# Side-chain substitutions in a minibinder for a DUF3846 domain-containing protein

An isoleucine flanked by two glycines sits in a loop of the target, a DUF3846 domain-containing protein from Caudoviricetes. This loop and the nearby helices formed the site against which variants of a 64-residue minibinder were ranked. All structures and effects on binding described here were computed, and none was measured.

Target sequence: MTKGILIPFDNDEPIREVEFNGLQDMYQLIDCQTVDRIGTDKLTFWCDDEGLFHPEARERMNARAMQLLAYETGNGIGDFGSPMVGNFLIDGPAGLRGEETDVPDWVKDFAFTWSTKPPKEDATNG

Starting binder sequence: MNTLRFLMTEKFKEDEEEAKKEAEASIKQFLIDQGYEVDISVTVEEDENGDLFLVVRYTAVPAQ

Structure prediction before any mutation:
């Protein structure tokens, strides 16, 4: 079992800790049929490989995932070629043999700060 | 109407206008490239805890 963090695209859904084993668990957590990844020195960001082609992609941009990637790489939000779309599963860097590794503990502390700051009044009833 | 919220970090606070321009440009260009007409605005808003957010509001309709 690998420990990860799930960052839903819906800002009203909390970021949560998850455990997963293999691709089938990733598909279930992300809600996709094929995964893609963005790797940094410290993290791997897993997402729907077809997320940008989803008919509702314009409504599924993941601000919290984009902010985490920008923070981790020392970049601004606009420094990446396209927005990140859909739910994101975060774990550690690929191991020396390509195995999955656990998400570092500092990501939990950082992500839960975002997750525990709700929007103001519930205005998403539209 | 769709809304994206980014917590204002120290980097964003150093040049708020640049952060607004970068967020607007990236999101708008992506939507235009996907074939939409885009109406977008970016503001800085404070929540109940005193934390500042860069808030992007947009609508996107097919350009057909």
């Amino acid at each position: 079992m690998t420990k990860g963090i799930l960052i839903p695209f819906d800002n009203d859904e909390p970021i949560r800790e998850v455990e997963f084993n293999g691709l089938q668990d990733m598909y279930q957590l992300i809600d996709c049929q094929t995964v893609d990844r963005i790797g940094t020195d410290k993290l791997t960001f897993w997402c729907d490989d077809e997320g940008l082609f989803h008919p509702e992609a314009r409504e599924r941009m993941n601000a919290r995932a984009m902010q985490l990637l920008a923070y981790e790489t020392g970049n601004g939000i606009g420094d990446f070629g396209s927005p990140m779309v859909g739910n994101f599963l975060i774990d550690g860097p690929a191991g020396l043999r390509g195995e999955e590794t656990d998400v570092p503990d500092w990501v939990k502390d950082f992500a839960f700060t975002w997750s525990t700051k709700p929007p103001k009044e519930d205005a998403t009833n539209g | 109407m769709n809304t994206l919220r980014f917590l204002m970090t120290e980097k964003f606070k150093e040049d708020e206008e640049e952060a607004k321009k970068e967020a607007e440009a990236s999101i708008k260009q992506f939507l235009i490239d996907q074939g939409y007409e885009v109406d977008i605005s970016v503001t800085v808003e404070e929540d109940e805890n005193g934390d500042l957010f860069l808030v992007v509001r947009y609508t996107a309709v097919p350009a057909q």

Each trial was built on the best design so far and compared with it. All substitutions were made in the binder.

## The first strand and the edges of the interface

Trial 1 combined L7E with K11I, and the pair was predicted to be highly detrimental to binding. In the binder's first strand, Leu7 had lain against target Trp114 and made a backbone hydrogen bond to Gln67. Lys11, in the binder's first helix, had hydrogen-bonded to the backbone of target Gly74. The variant could not be placed reliably on the target, so its contacts were unknown, and the loss could not be assigned to either substitution.

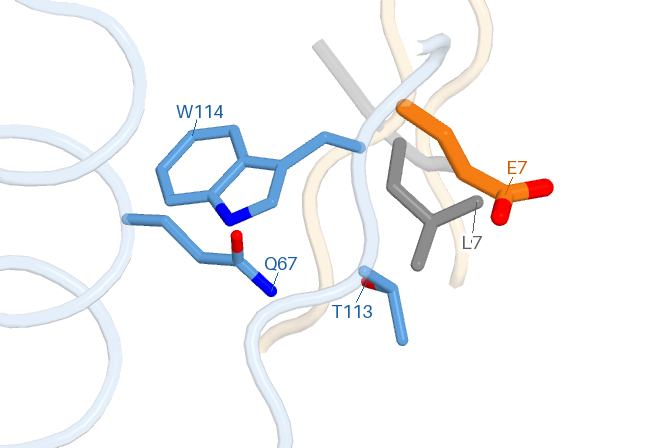
L7E is shown near target Gln67, Thr113 and Trp114, with the old side chain gray, the new one orange and the target's residues blue. Each close-up shows one of several predicted models, with close polar atoms joined by dashes; a bond that most other predictions lack is treated as absent in the text.

In trial 2, the computed verdict on N2Q with Y36W was essentially unchanged binding. Gln2, in the binder's first strand, rested against target Glu59 as asparagine had. In the second strand, Trp36 kept the tyrosine's packing with target Arg58 but lost its hydrogen bond, which suggested that this bond mattered little. Neither substitution was kept.

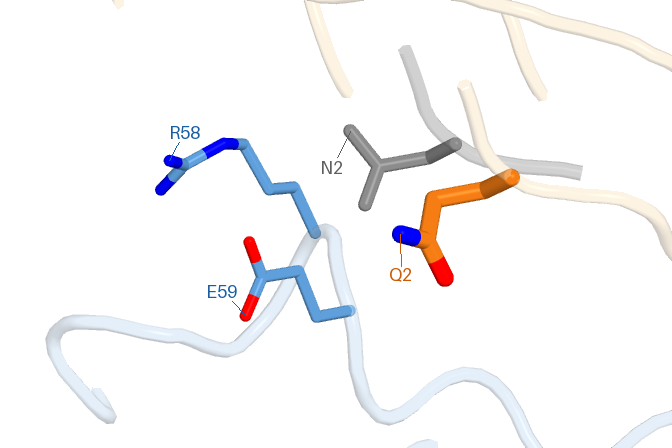
N2Q is shown beside target Arg58 and Glu59.

When K11R was introduced in trial 3, predicted binding held steady. Lysine had donated a hydrogen bond to the backbone of target Gly74, and arginine, with its broader charged group, reached the backbones of both Gly74 and Asn75. The added bond may have done little more than replace one with water. The binder retained Lys11.

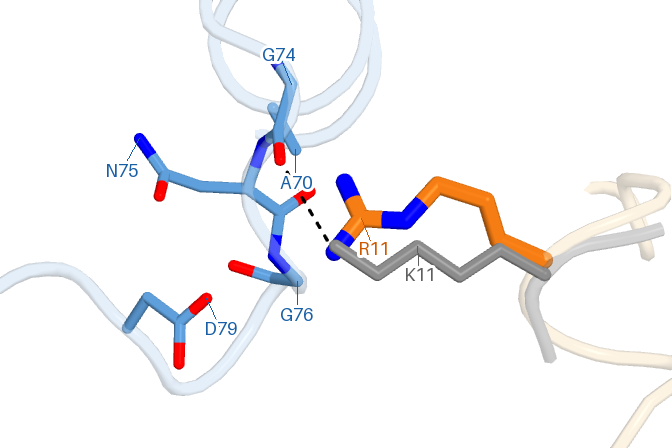
K11R is shown with target Ala70, Gly74, Asn75, Gly76 and Asp79.

The F6I mutant of trial 4 was expected to bind less avidly than the best design so far. From the binder's first strand, Phe6 had touched target Ala63 and Met66 in a helix and Ile77 in the loop. No dependable model of the mutant complex emerged. Isoleucine is also hydrophobic, so the ring's reach and flat shape were probably what suited this position, and Phe6 stayed.

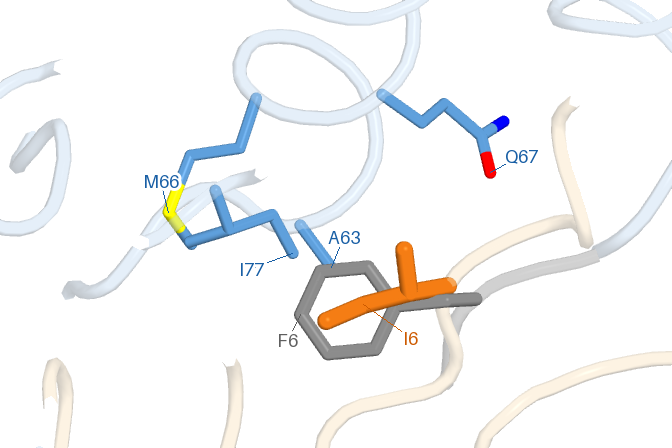
F6I is shown among target Ala63, Met66, Gln67 and Ile77.

## The binder's helices and the glycine-rich loop

In the S26M variant of trial 5, the modelled association with the target was stronger than in the best design so far. Ser26, in the binder's second helix, had only grazed target Gly78 and Phe80, whereas methionine settled against Ile77, Ser82 and Pro83. Its long, flexible, nonpolar side chain plausibly filled space along the loop that serine left empty. S26M was carried forward.

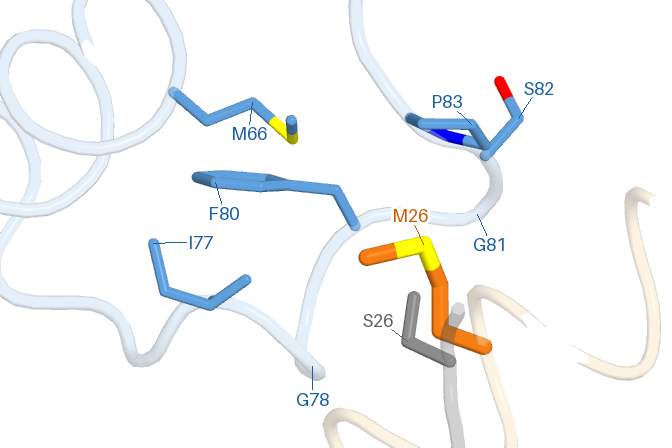
S26M is shown with target Met66 and loop residues including Ile77, Phe80, Ser82 and Pro83.

The F12D substitution of trial 6 greatly boosted predicted affinity. Phe12, in the binder's first helix, had leaned on target Gly76 and Ile77. Aspartate stayed against Gly76 and formed a hydrogen bond to the backbone of Ile77. Glycine-rich loops often leave backbone NH groups accessible, and a carboxylate is a good acceptor for them.

The binder also shifted on the target. Its Thr9 gained contact with target Ala70 and a hydrogen bond to the Asn75 backbone, its Lys11 met target Asp79, and its Leu31 drew away from target Met61. The benefit may therefore have come from the new placement as well as the new bond. F12D was carried forward with S26M.

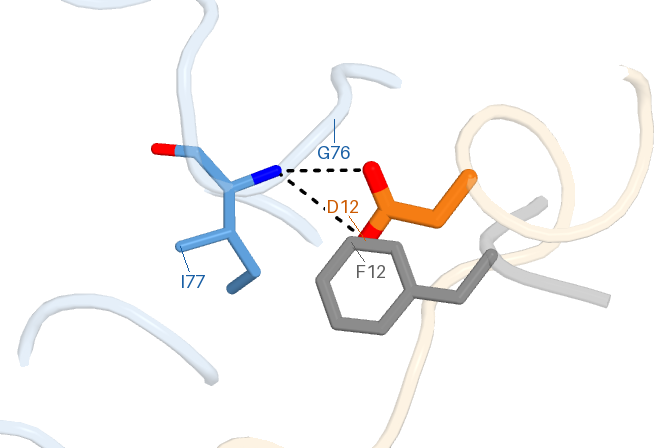
F12D is shown next to target Gly76 and Ile77.

As far as predicted binding went, M26T in trial 7 was detrimental. In the shifted binder, Met26 had spanned target Met66, Gly78, Phe80, Ser82 and Pro83. Threonine hydrogen-bonded to the Gly78 backbone but packed only against Ser82. Like serine, it seemed too short to cover this surface, and a polar bond did not make up the difference. Met26 was retained.

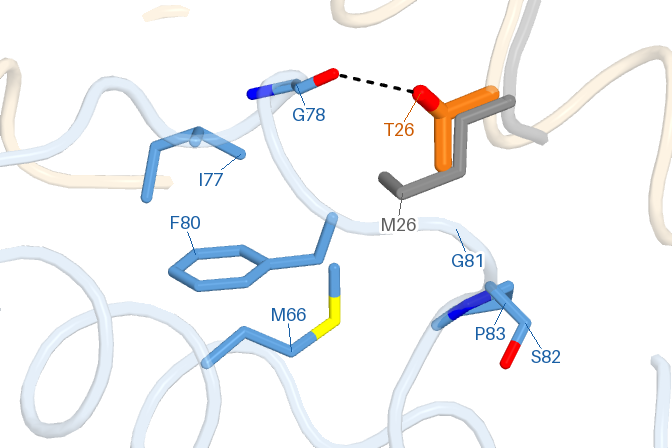
M26T is shown with target residues including Met66, Gly78, Phe80, Ser82 and Pro83.

## Near the target's C-terminal tail

The verdict on D51Q in trial 8 was no real change in predicted binding. Asp51, in the binder's third strand, had formed a salt bridge with target Lys117 in the starting complex, but it had no persistent partner in the best design so far. Glutamine found none either, so removing the charge apparently had no interaction to disturb. It was not adopted.

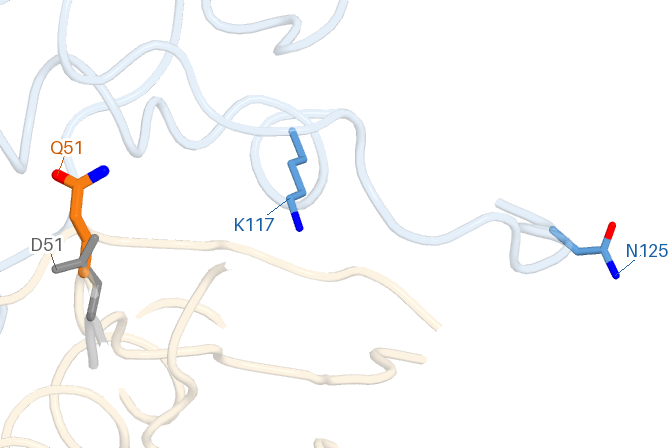
D51Q is shown with target Lys117 and Asn125.

Introducing R5E in trial 9 left modelled binding about level. Arg5, in the binder's first strand, had brushed target Ala63 and Ala123, and glutamate brushed only Ala63. Tolerance of a full charge reversal suggested that this side chain contributed little to the interface. Arg5 stayed.

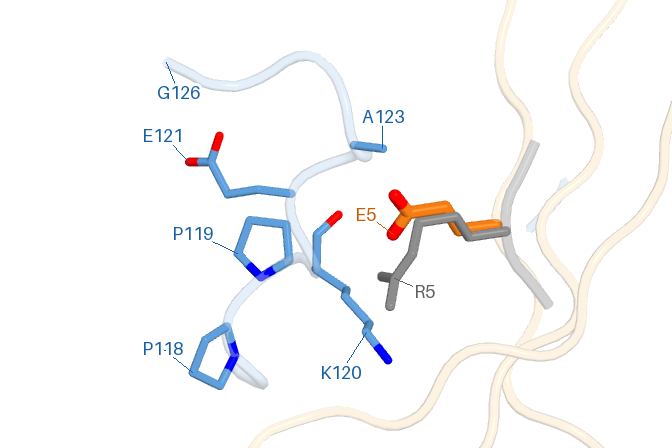
R5E is shown with the target's tail, including Pro119, Lys120, Glu121 and Ala123.

## Around target Arg58 and along the binder's strands

The Y36E mutant of trial 10 was predicted to bind less avidly than the best design so far. Binder Tyr36 had both packed against target Arg58 and hydrogen-bonded to it. Glutamate remained in contact and formed a salt bridge. A carboxylate is costly to strip of water, however, and the charge pair may have been worth less than a broad ring lying against the arginine. The substitution was dropped.

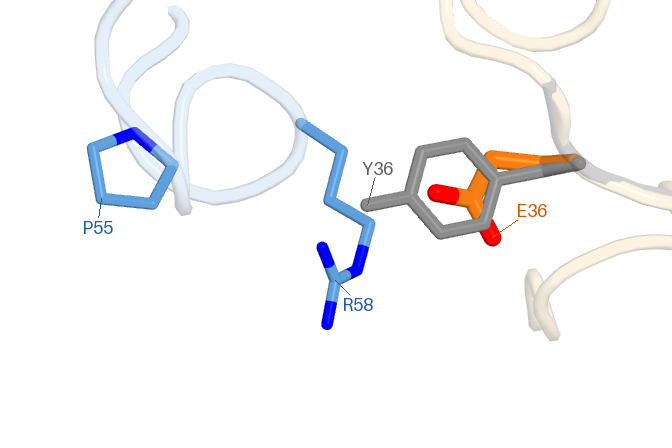
Y36E is shown beside target Pro55 and Arg58.

In the Y36F variant of trial 11, the computed interaction was about as strong as in the best design so far. Phenylalanine lacks the hydroxyl, so it lost the hydrogen bond to target Arg58 while preserving the packing. Taken with the tryptophan and glutamate variants, this pointed to the aromatic ring as the useful feature. The binder kept Tyr36.

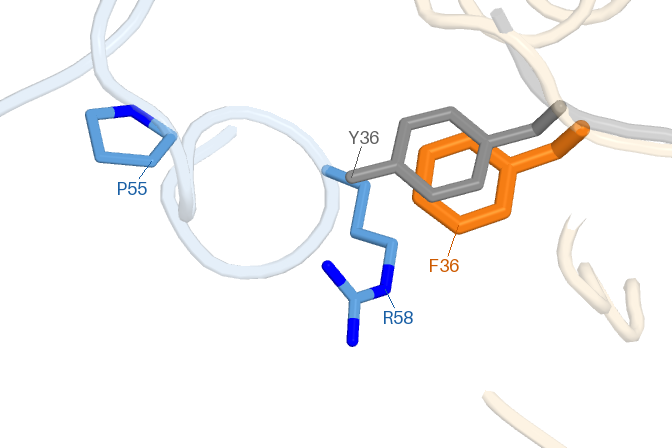
Y36F is shown beside target Pro55 and Arg58.

The L54Y substitution of trial 12 severely compromised predicted affinity. Leu54, in the binder's third strand, had rested on target Ile77, whereas tyrosine made no lasting contact with the target. Binder Thr9, Lys11 and Met26 also lost their packing with target Ala70, Asp79 and Gly78, respectively. The larger, more polar ring probably did not fit the leucine's space and unsettled the surface facing the loop. Leu54 was retained.

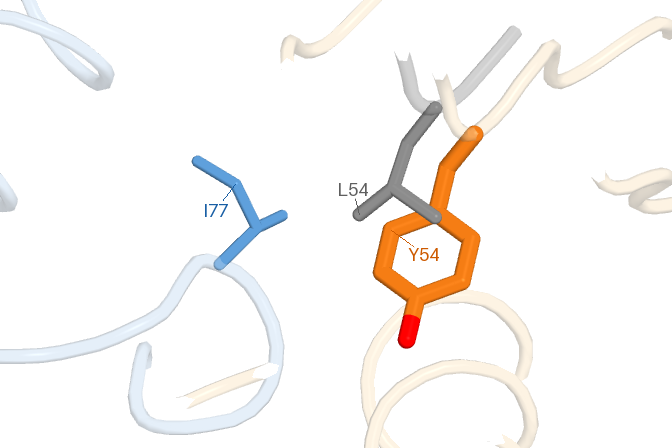
L54Y is shown with target Ile77.

For modelled binding, A60N in trial 13 was detrimental. By this stage Ala60, in the binder's third strand, made only glancing contact with target Arg58. Asparagine did the same, while binder Phe30 gained contact with that arginine. These contacts did not explain the loss. Ala60 stayed.

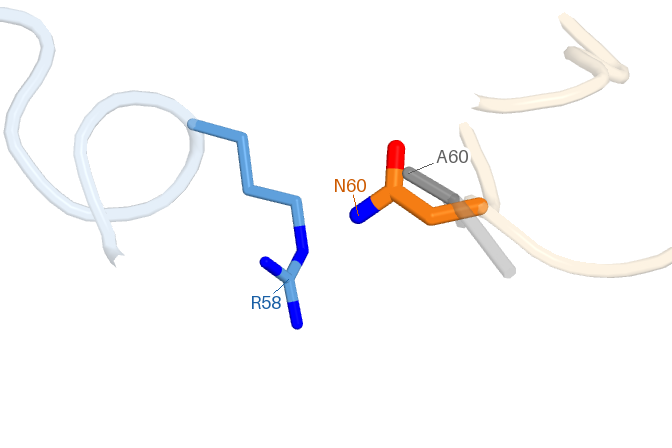
A60N is shown with target Arg58.

In trial 14, the predicted verdict on L31V was roughly unchanged binding. Leu31, in the binder's second helix, had packed against target Arg58, and the shorter valine only skimmed Arg58 and Met61. Binder Phe30 now reached target Arg58. Binder Gln34 met target Ala57 and exchanged a hydrogen bond to the Leu52 backbone for one to the Arg58 backbone. These neighbours may have compensated for the smaller side chain, but the substitution was not kept.

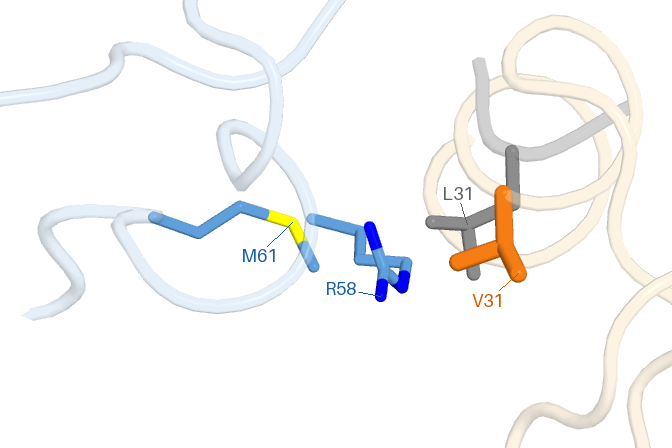
L31V is shown near target Arg58 and Met61.

With D47Y introduced in trial 15, computed binding remained steady. Asp47, in the binder's second strand, had no stable contact with the target, whereas tyrosine lay against target Pro119. Aromatic rings often pair well with proline, but a contact on a possibly mobile tail may have offered little. Asp47 was left in place.

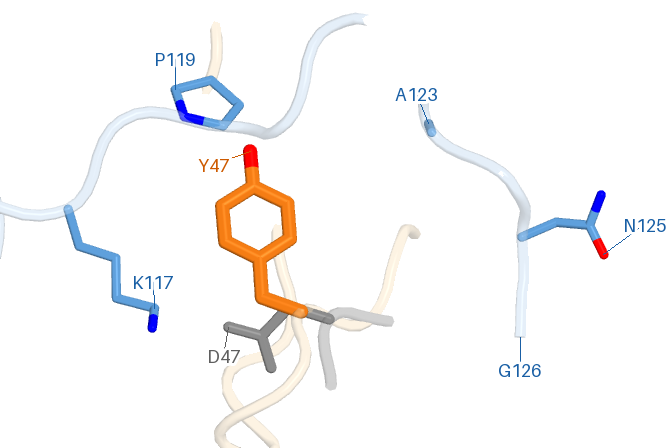
D47Y is shown with target Lys117, Pro119, Ala123, Asn125 and Gly126.

## From target Gln67 to the glycine-rich loop

The double mutant of trial 16, L7Y with A23L, was expected to bind more avidly than the best design so far. Binder Tyr7 preserved the leucine's packing and backbone hydrogen bond with target Gln67 and added contact with Lys117. In the binder's second helix, Ala23 had scarcely reached target Gly78, whereas leucine fitted against both Ile77 and Gly78.

Elsewhere, binder Thr9 moved its packing from target Ala70 to Ile77, while binder Lys11 and Met26 lost packing with target Asp79 and Met66, respectively. Both larger side chains plausibly buried more surface, although this trial could not separate their effects. Both were carried forward.

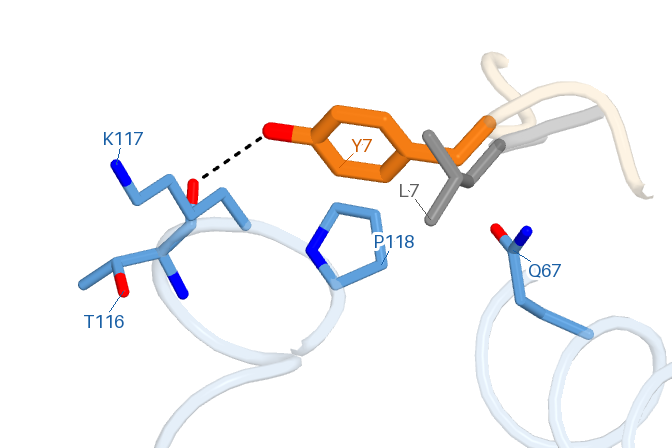
L7Y is shown with target Gln67, Thr116, Lys117 and Pro118.

In the Y7K variant of trial 17, predicted binding was about as strong as in the best design so far. Lysine kept the backbone hydrogen bond to target Gln67 but lay against Trp114 instead of Gln67 and Lys117. Binder Thr9 regained target Ala70, and binder Phe30 lost target Leu52. A main-chain bond needs no particular side chain, which may explain the tolerance. The result also hinted that A23L contributed to the preceding gain, though it was never tested alone. Tyr7 was retained.

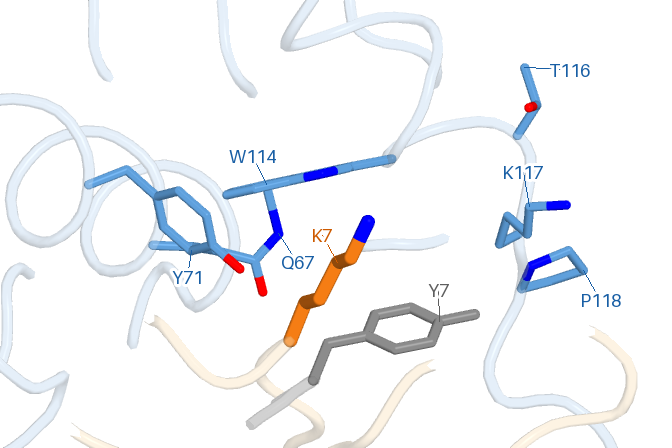
Y7K is shown with target residues including Gln67, Tyr71, Trp114 and Lys117.

The D12T substitution of trial 18 sharply compromised predicted affinity. Binder Asp12 had contacted target Gly76 and hydrogen-bonded to the Ile77 backbone, whereas threonine merely grazed Ile77. Binder Thr9 lost its hold on target Asn75 and Ile77, and binder Lys11 lost a salt bridge with target Asp79. Renewed packing of binder Met26 with target Met66, and of binder Leu31 with target Met61, did not compensate. Since both phenylalanine and threonine fared far worse than aspartate, its carboxylate appeared to secure a wider set of contacts with the loop. Asp12 stayed.

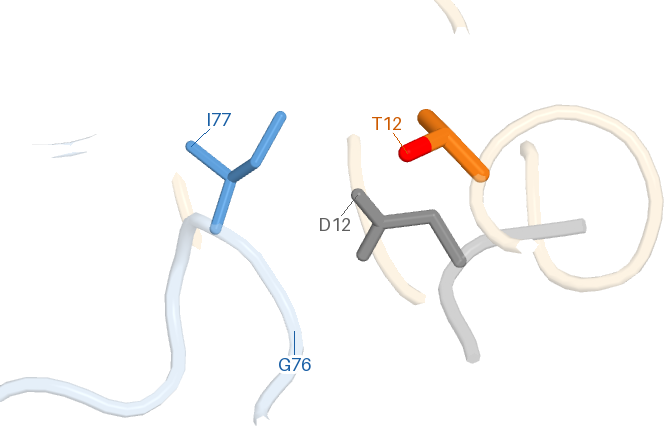
D12T is shown next to target Gly76 and Ile77.

## The interface as a whole

The best design overall was that of trial 16, which carried L7Y, F12D, A23L and S26M. It was predicted to bind far better than the starting design, and its interface was modelled with confidence.

Final binder sequence: MNTLRFYMTEKDKEDEEEAKKELEAMIKQFLIDQGYEVDISVTVEEDENGDLFLVVRYTAVPAQ

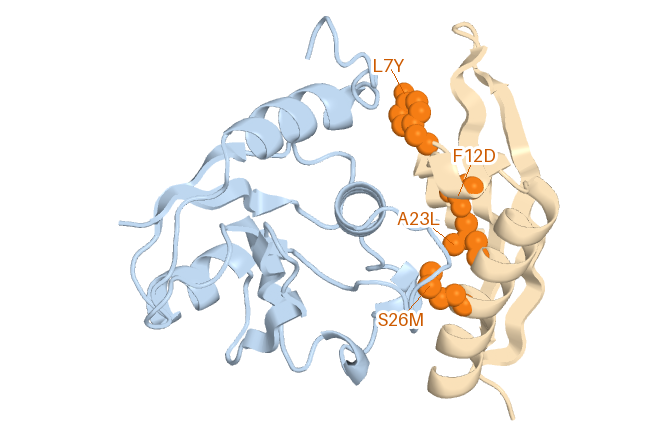
The whole final complex is shown with the target pale blue, the binder pale orange and the side chains that differ from the start as orange spheres.

The predictions favored a binder that engaged both the backbone and the side chains of the target's glycine-rich loop. Aspartate at binder position 12 bonded to the backbone of target Ile77, supported by binder Thr9 and Lys11 at target Asn75 and Asp79. An aromatic ring at position 6 and leucine at position 54 covered the Ile77 side chain, joined in the best design by leucine at position 23. Position 26 did best with the long, nonpolar methionine, which reached target Phe80 and Pro83.

Away from the loop, the predictions favored an aromatic ring at binder position 36 against target Arg58. Position 7 supplied a backbone hydrogen bond to target Gln67 whether it held leucine, tyrosine or lysine. Binder Leu4, Ile27, Phe30 and Tyr58 gathered around target Met61, although they were never varied.

The changes to avoid, by the same predictions, were isoleucine at binder position 6, phenylalanine or threonine at 12, a short polar residue at 26, glutamate at 36, tyrosine at 54, asparagine at 60, and L7E together with K11I. Substitutions at the peripheral positions 5, 47 and 51 made little difference. At positions 26 and 36, a new hydrogen bond or salt bridge was not predicted to repay the loss of a larger, well-fitted side chain.